User: The target is a bacterial DinB-like domain-containing protein, possibly just one domain of it, and the binder is a 79-residue minibinder.

Target sequence: MLATWIAAIMSRDLRALRREIEAYRDERDLWRGAPGISNCGGTLALHLAGNIQFFVGTVLGATGYVRDRDAEFGRRDVPRTELLREIDAALAAVECGVARLSDAALSQPFPRPPGGFAVTTGDFLLHLITHLTYHLGQVDYHRRLLTGEAGQIRAVALGELATASSA

Starting binder: GSSRSYDKEFAEDAVDMLEAALKHSDKSEDSDDYKEAEAFAKKLRKKLKDDEEVDEKERKRVHKKIKKVASGDFLWNYF

Co-folded model of the target and the binder:
Amino acid sequence: MLATWIAAIMSRDLRALRREIEAYRDERDLWRGAPGISNCGGTLALHLAGNIQFFVGTVLGATGYVRDRDAEFGRRDVPRTELLREIDAALAAVECGVARLSDAALSQPFPRPPGGFAVTTGDFLLHLITHLTYHLGQVDYHRRLLTGEAGQIRAVALGELATASSA
Amino acid sequence: GSSRSYDKEFAEDAVDMLEAALKHSDKSEDSDDYKEAEAFAKKLRKKLKDDEEVDEKERKRVHKKIKKVASGDFLWNYF
Repeated sequence: MLATWIAAIMSRDLRALRREIEAYRDERDLWRGAPGISNCGGTLALHLAGNIQFFVGTVLGATGYVRDRDAEFGRRDVPRTELLREIDAALAAVECGVARLSDAALSQPFPRPPGGFAVTTGDFLLHLITHLTYHLGQVDYHRRLLTGEAGQIRAVALGELATASSA
Repeated sequence: GSSRSYDKEFAEDAVDMLEAALKHSDKSEDSDDYKEAEAFAKKLRKKLKDDEEVDEKERKRVHKKIKKVASGDFLWNYF
């Protein structure tokens, strides 16, 4: 049931991203720059949501989402409520595009070669997990470094794995 | 069997990525690496427009050019 495990981890980390975006006390801080970083938290939220909505939603789930990658990196001062809606759409895309995949489907070529690379669906989905979690860590540090707040979002929670039992 | 549409999509995605790498490059537009990658991107875009095949050797060269002009964050940001 590898697809079920992938979907659980993607959804877990998207929920953590949602909590990160909510945790910026001042909404304007989502769009602040800092030395040595390329992307603020707001940009990363748009990017991660667009990435998942496209590769999982459009390509695997036939959701009809149309991605504008340039807007992900070019937009500024997008309202927090819109960022949260984009993350929620990415969560829905995981349900449509991953949660129902068979293990056999994961061995098939990914239907839209990312950047012209031929890869299997399972391999690329694992990449998408690491990509999401990598940027999630960047969001967490952007927020903490800018605000000085030490609050925890409880990212990467083991209890949210597909086979984890809560005792 | 594969179709002409599928092969063209591979090439279009690769050239799209190279063009994005150039747009967000931290290399000077006057550098040899930038100029060579830009010229190659224009050549391949013209081939795609003219419905000429961009073969596997050319697609691999696209990825090599991306490595030469891409900023350190490009791969994480592009996808």

What does the site look like?

Model: One part is a target loop, Pro109 to Ala118, rich in proline and glycine, against which the binder's first helix lies. The other is a largely helical patch, including target His47, Phe55, Arg69 and Tyr134, which holds the binder's fourth helix and tail, often by their backbone. All structures and outcomes here are computed from models of the interface, not measured. Each trial edits the reference, meaning the best binder so far.

User: Trial 1 makes N77S and F79M. What do those residues touch, and what happens?

Model: Binder Asn77, in helix 4, hydrogen-bonds to target Asn39 and His47 and touches Phe73. The terminal Phe79 rests against target Phe55, Pro114 and Gly115, its backbone bonding to Asn51 and Arg67. The variant scores below the reference. It has no reliable placement on the target, so contacts cannot explain why.

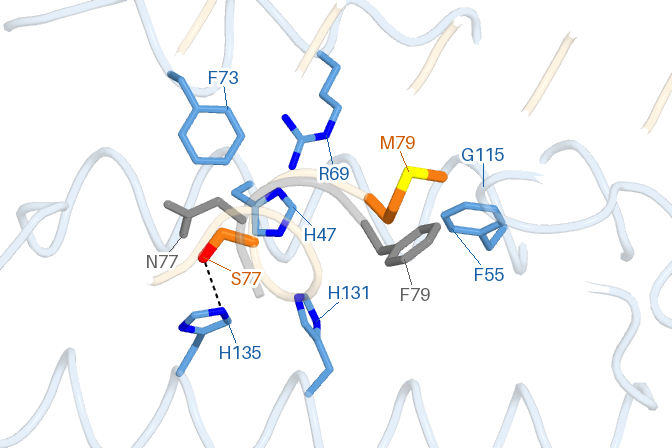
F79M and N77S near target His47, Phe55 and Phe73, with old side chains gray, new ones orange and target residues blue. The close-ups each come from a single predicted structure, whose polar contacts are dashed; the discussion ignores those that don't recur across predictions.

User: What about K23D and H63N in trial 2?

Model: Lys23, in binder helix 1, forms a salt bridge with target Asp70. His63, in helix 3, bonds to the target's Gly115 backbone and touches Phe117. Predicted affinity is far lower, and the binding geometry is uncertain. An aspartate facing Asp70 could be repelled, though H63N may also contribute.

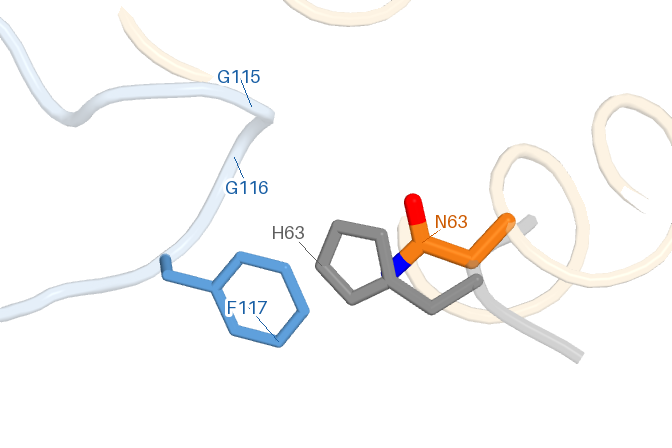
H63N beside target Gly115, Gly116 and Phe117.

User: Trial 3 combines F10M, D13Q and W76N. How does it fare?

Model: In binder helix 1, Phe10 touches target Pro113 and Ala118, while Asp13 pairs with target Arg112 and meets Gly115. Trp76, in helix 4, lies against target His131 and Tyr134. This design scores above the reference and replaces it.

Met10 adds target Gly116 to its contacts, and Gln13 trades the salt bridge for contact with Pro113. Asn76 keeps the backbone bonds to target His47, His131 and His135 and gains a hydrogen bond to Tyr134. Binder Tyr6 and Glu9 also engage the loop. Helix 1 may be seating more closely, but no single edit can take the credit.

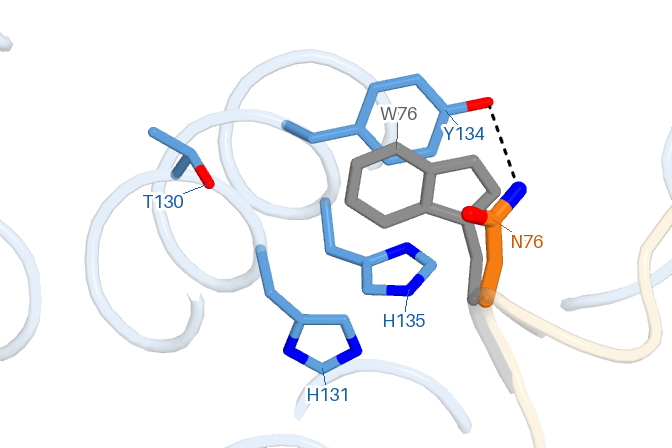
W76N with target His131, Tyr134 and His135.

User: And trial 4, E9I with A14V?

Model: Both sit in binder helix 1, where Glu9 contacts target Pro113 and Ala14 only grazes Gly115 and Gly116. Predicted affinity is lower. Ile9 still meets Pro113 and Val14 reaches Gly115, but binder Met10 loses target Ala118. These beta-branched side chains may suit the helix less well or nudge it aside.

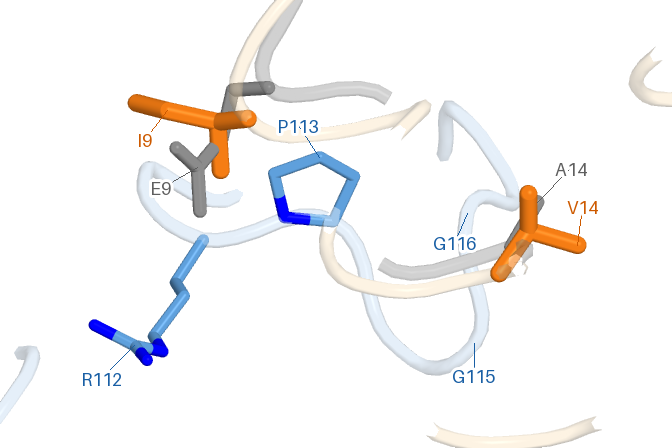
E9I and A14V along target Pro113, Gly115 and Gly116.

User: Trial 5 brings Y6P, K23N and F79Y. What follows?

Model: Tyr6, in binder helix 1, bonds to the target's Phe110 backbone and touches Pro113. Binder Lys23 pairs with target Asp70, and Phe79 sits against target Phe55. The variant scores far below the reference, with no dependable bound arrangement. Proline could disturb the helix, asparagine cannot form the salt bridge, and the added hydroxyl may fit poorly.

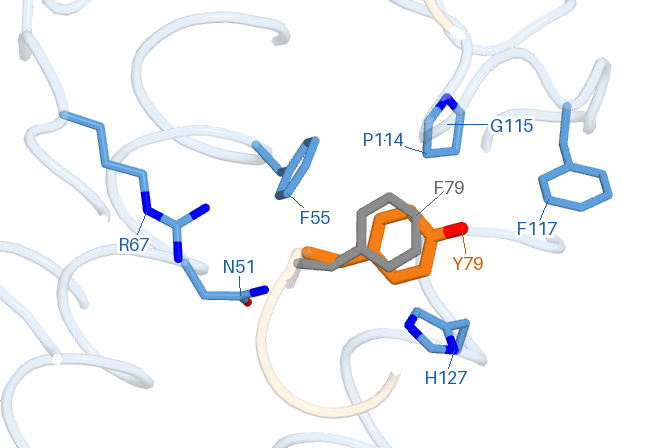
F79Y among target Phe55, Pro114 and His127.

User: What do S2F and F79M do in trial 6?

Model: Ser2, in the binder's opening loop, has no lasting contact, while Phe79 meets target Phe55, Pro114 and Gly115. Predicted affinity is higher, so both edits carry forward. Phe2 lies against target Pro109 and Ala118, and Met79 keeps Phe55, Pro114 and both backbone bonds. The added nonpolar contact at position 2 is a plausible cause, although neither edit is tested alone.

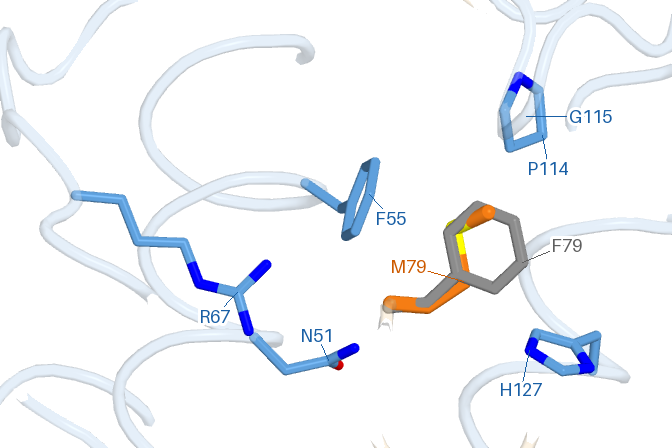
F79M near target Asn51, Phe55 and Pro114.

User: Trial 7 has Y6F, A14K and M79S. How does it compare?

Model: Binder Tyr6 now touches target Pro109, Pro111 and Pro113 besides bonding to Phe110. Ala14 skims the target's loop glycines, and Met79 contacts target Phe55 and Pro114. The result is far below the reference.

Phe6 retains only Pro113. Lys14 bonds to the target's Gly116 backbone, and Ser79 to target His127 and His131, while binder His63 loses its bond to Gly115. The new polar contacts apparently fail to repay the lost packing and bonds to the loop.

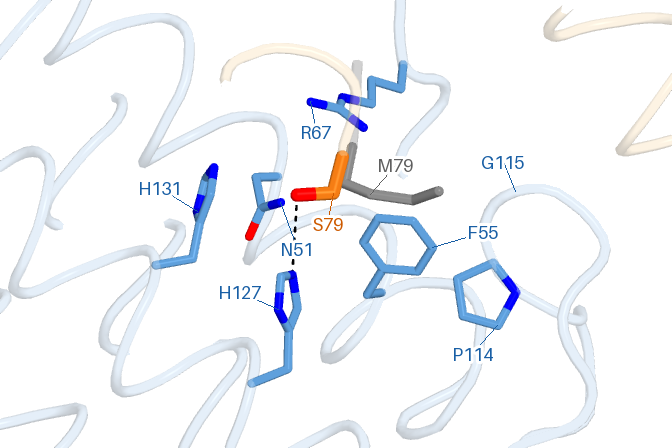
M79S with target Phe55, His127 and His131.

User: What about Y6Q and N77S in trial 8?

Model: Binder Tyr6 spans those same prolines, and Asn77 bonds to target Asn39 and Arg69 and touches Phe73. Predicted affinity is far lower. Gln6 makes no stable contact, and binder Phe2 and Met10 lose target Pro109 and Ala118, respectively. Ser77 gives up Asn39 but keeps Phe73, its backbone bonding to target His47 and Arg69. Losing the tyrosine probably loosens the start of helix 1 from the loop.

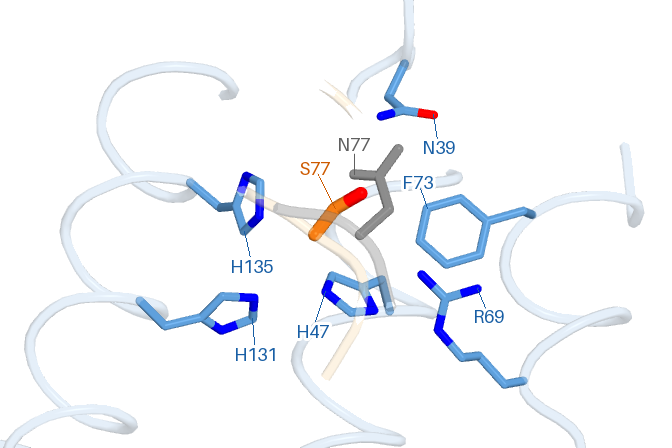
N77S beside target Asn39, His47 and Phe73.

User: Trial 9 makes Q13Y, M17F and N77S. What happens?

Model: In binder helix 1, Gln13 touches target Pro113 and Met17 touches Gly115. Asn77 still engages target Asn39, Arg69 and Phe73. Scoring above the reference, this design takes its place.

Tyr13 lies across target Arg112 and Pro113, Phe17 covers Gly115, and Ser77 keeps Phe73 while its backbone bonds to target His47 and Arg69. Binder Asp73 gains packing against target Ser38, though Met79 loses its bond to Asn51. Flat rings plausibly suit a loop whose glycines leave the backbone exposed. N77S also appears in two lower-scoring variants, so its own effect is unclear.

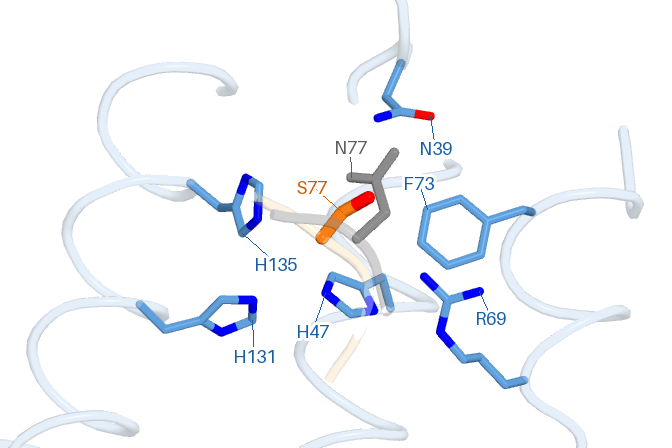
N77S near target His47, Arg69 and Phe73.

User: How does trial 10 go, with F2V, F17H and K23I?

Model: Binder Phe2 contacts target Pro109 and Ala118, Phe17 covers Gly115, and Lys23 pairs with Asp70. Predicted affinity is far lower, and the binder cannot be placed with confidence. Reduced nonpolar surface and a missing salt bridge are both possible causes.

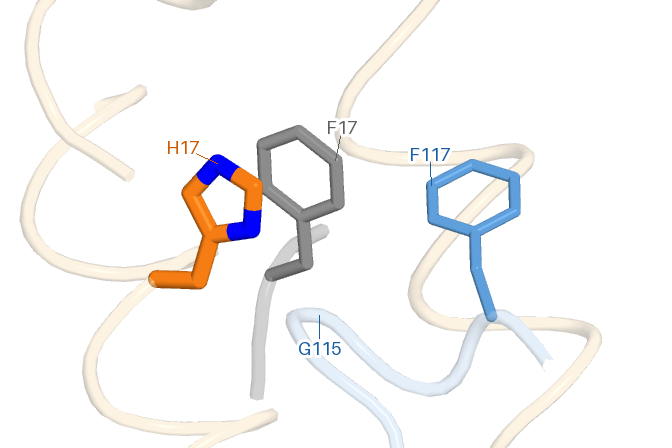
F17H beside target Gly115 and Phe117.

User: And Y13R with Y78Q in trial 11?

Model: Binder Tyr13 rests on target Arg112 and Pro113, while Tyr78, in the tail, bonds through its backbone to target Arg69. This pair scores far below the reference. No trustworthy complex emerges, so repulsion between the new arginine and Arg112 is only a guess.

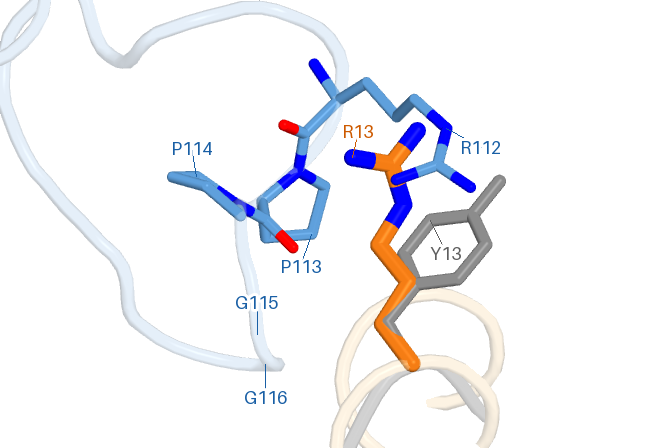
Y13R, overlaid on the earlier design's pose, near target Arg112 and Pro113.

User: Trial 12 combines Y13W, D73S and N76Y. What is predicted?

Model: Binder Tyr13 has those same loop contacts. In helix 4, Asp73 hydrogen-bonds to target Ser38, and Asn76 to target Tyr134 and His135. Predicted affinity is far lower, with the new contacts unresolved. Larger rings might crowd the site, but tryptophan occupies position 76 in the starting design, so lost hydrogen bonds may matter more than size there.

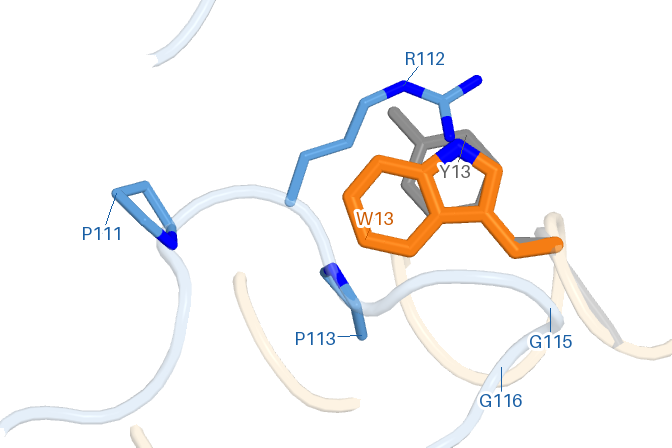
Y13W, overlaid on the earlier design's pose, beside target Pro111, Arg112 and Pro113.

User: What about F2R, E9Q and M79Q in trial 13?

Model: Binder Phe2 meets target Pro109 and Ala118, Glu9 meets Pro113, and Met79 meets Phe55 and Pro114. The design scores below the reference. Both glutamines preserve the earlier contacts, but Arg2 keeps only Ala118. Polar side chains at positions 2 and 79 probably match these nonpolar surfaces less well.

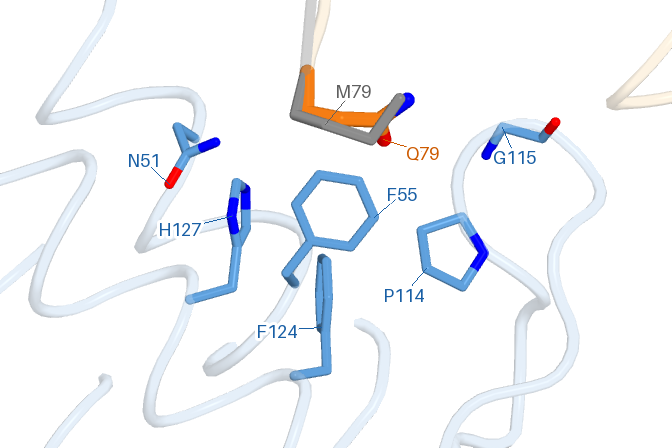
M79Q among target Phe55, Pro114 and Phe124.

User: Trial 14 makes E9A, Y13F and F17Q. How does it fare?

Model: Binder Glu9, Tyr13 and Phe17 together cover target Arg112, Pro113 and Gly115. Predicted affinity comes out far lower. The binder's position is uncertain, so it is unclear whether the shorter side chain, the missing hydroxyl or the lost ring matters most.

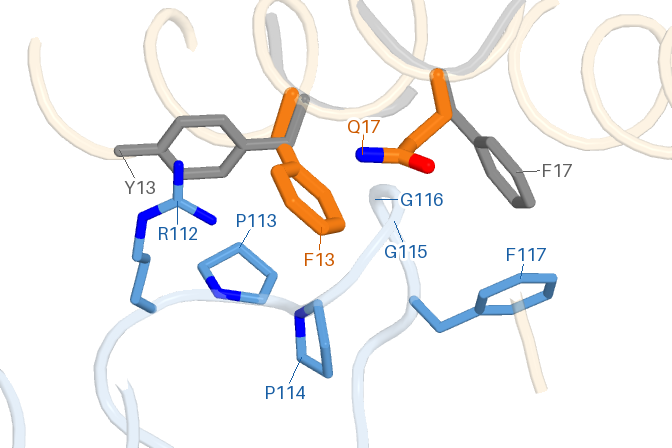
Y13F and F17Q, overlaid on the earlier design's pose, along target Arg112, Pro113 and Gly115.

User: What do M10K, Y13S and M79F do in trial 15?

Model: Binder Met10 touches target Pro113, Gly116 and Ala118, Tyr13 covers Arg112 and Pro113, and Met79 meets Phe55 and Pro114. The variant lands far below the reference.

Lys10 keeps only Pro113. Ser13 bonds to the target backbone at Pro113 and Gly116 and touches Gly115, while Phe79 recovers its starting contacts. Thinner packing from helix 1 seems the likeliest cost, despite the added hydrogen bonds.

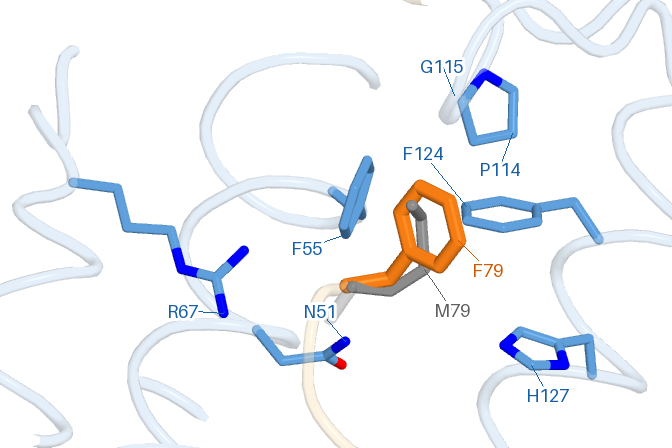
M79F with target Phe55, Pro114 and Gly115.

User: And trial 16, with F2M, E9S and Y13D?

Model: Binder Phe2 lies on target Pro109 and Ala118, Glu9 on Pro113, and Tyr13 on Arg112 and Pro113. Predicted affinity is far lower. Asp13 forms a salt bridge with Arg112, but Met2 finds no steady partner and Ser9 hardly reaches the loop. Binder Tyr6 also loses its bond to target Phe110, and Met10 loses Ala118. The charge pair apparently cannot replace broad coverage of the loop.

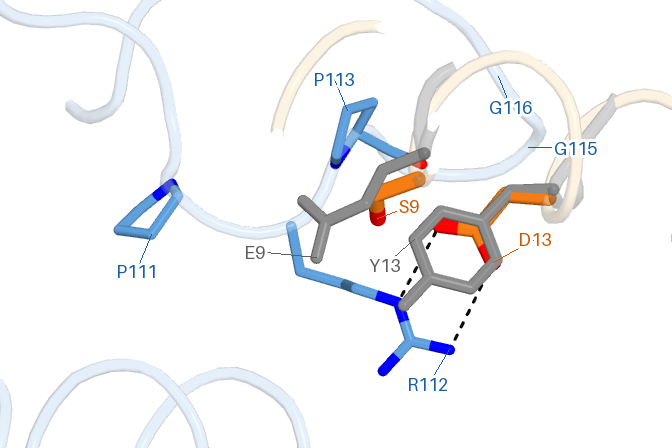
Y13D and E9S near target Arg112 and Pro113.

User: Which design is best overall, and what does this target want?

Model: The trial 9 design, which scores far above the start and has a confidently predicted interface. It carries S2F, F10M, D13Y, M17F, W76N, N77S and F79M.

Its sequence: GFSRSYDKEMAEYAVDFLEAALKHSDKSEDSDDYKEAEAFAKKLRKKLKDDEEVDEKERKRVHKKIKKVASGDFLNSYM

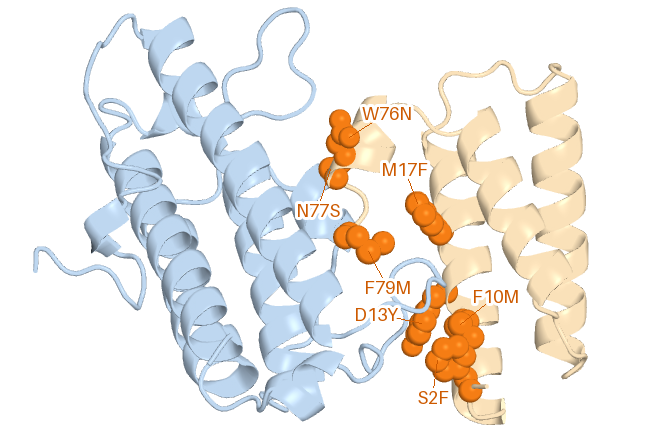
The whole final complex, with the target pale blue, the binder pale orange and side chains that differ from the start as orange spheres.

The predictions favor aromatic and nonpolar coverage of the target's Pro109 to Ala118 loop, supplied by binder Phe2, Tyr6, Met10, Tyr13 and Phe17, with Tyr6 and His63 hydrogen-bonding to the loop's backbone. They also favor keeping binder Lys23 opposite target Asp70.

At the other patch, the favored design has compact polar residues at binder positions 73, 76 and 77, backbone bonds to target His47, Arg67, Arg69 and His135, and nonpolar Met79 against target Phe55 and Pro114.

The predictions argue against replacing binder Tyr6 or Lys23, putting small or charged residues at position 13, and trading packing for isolated polar contacts. Because every trial combines edits, each preference for a single position remains an inference.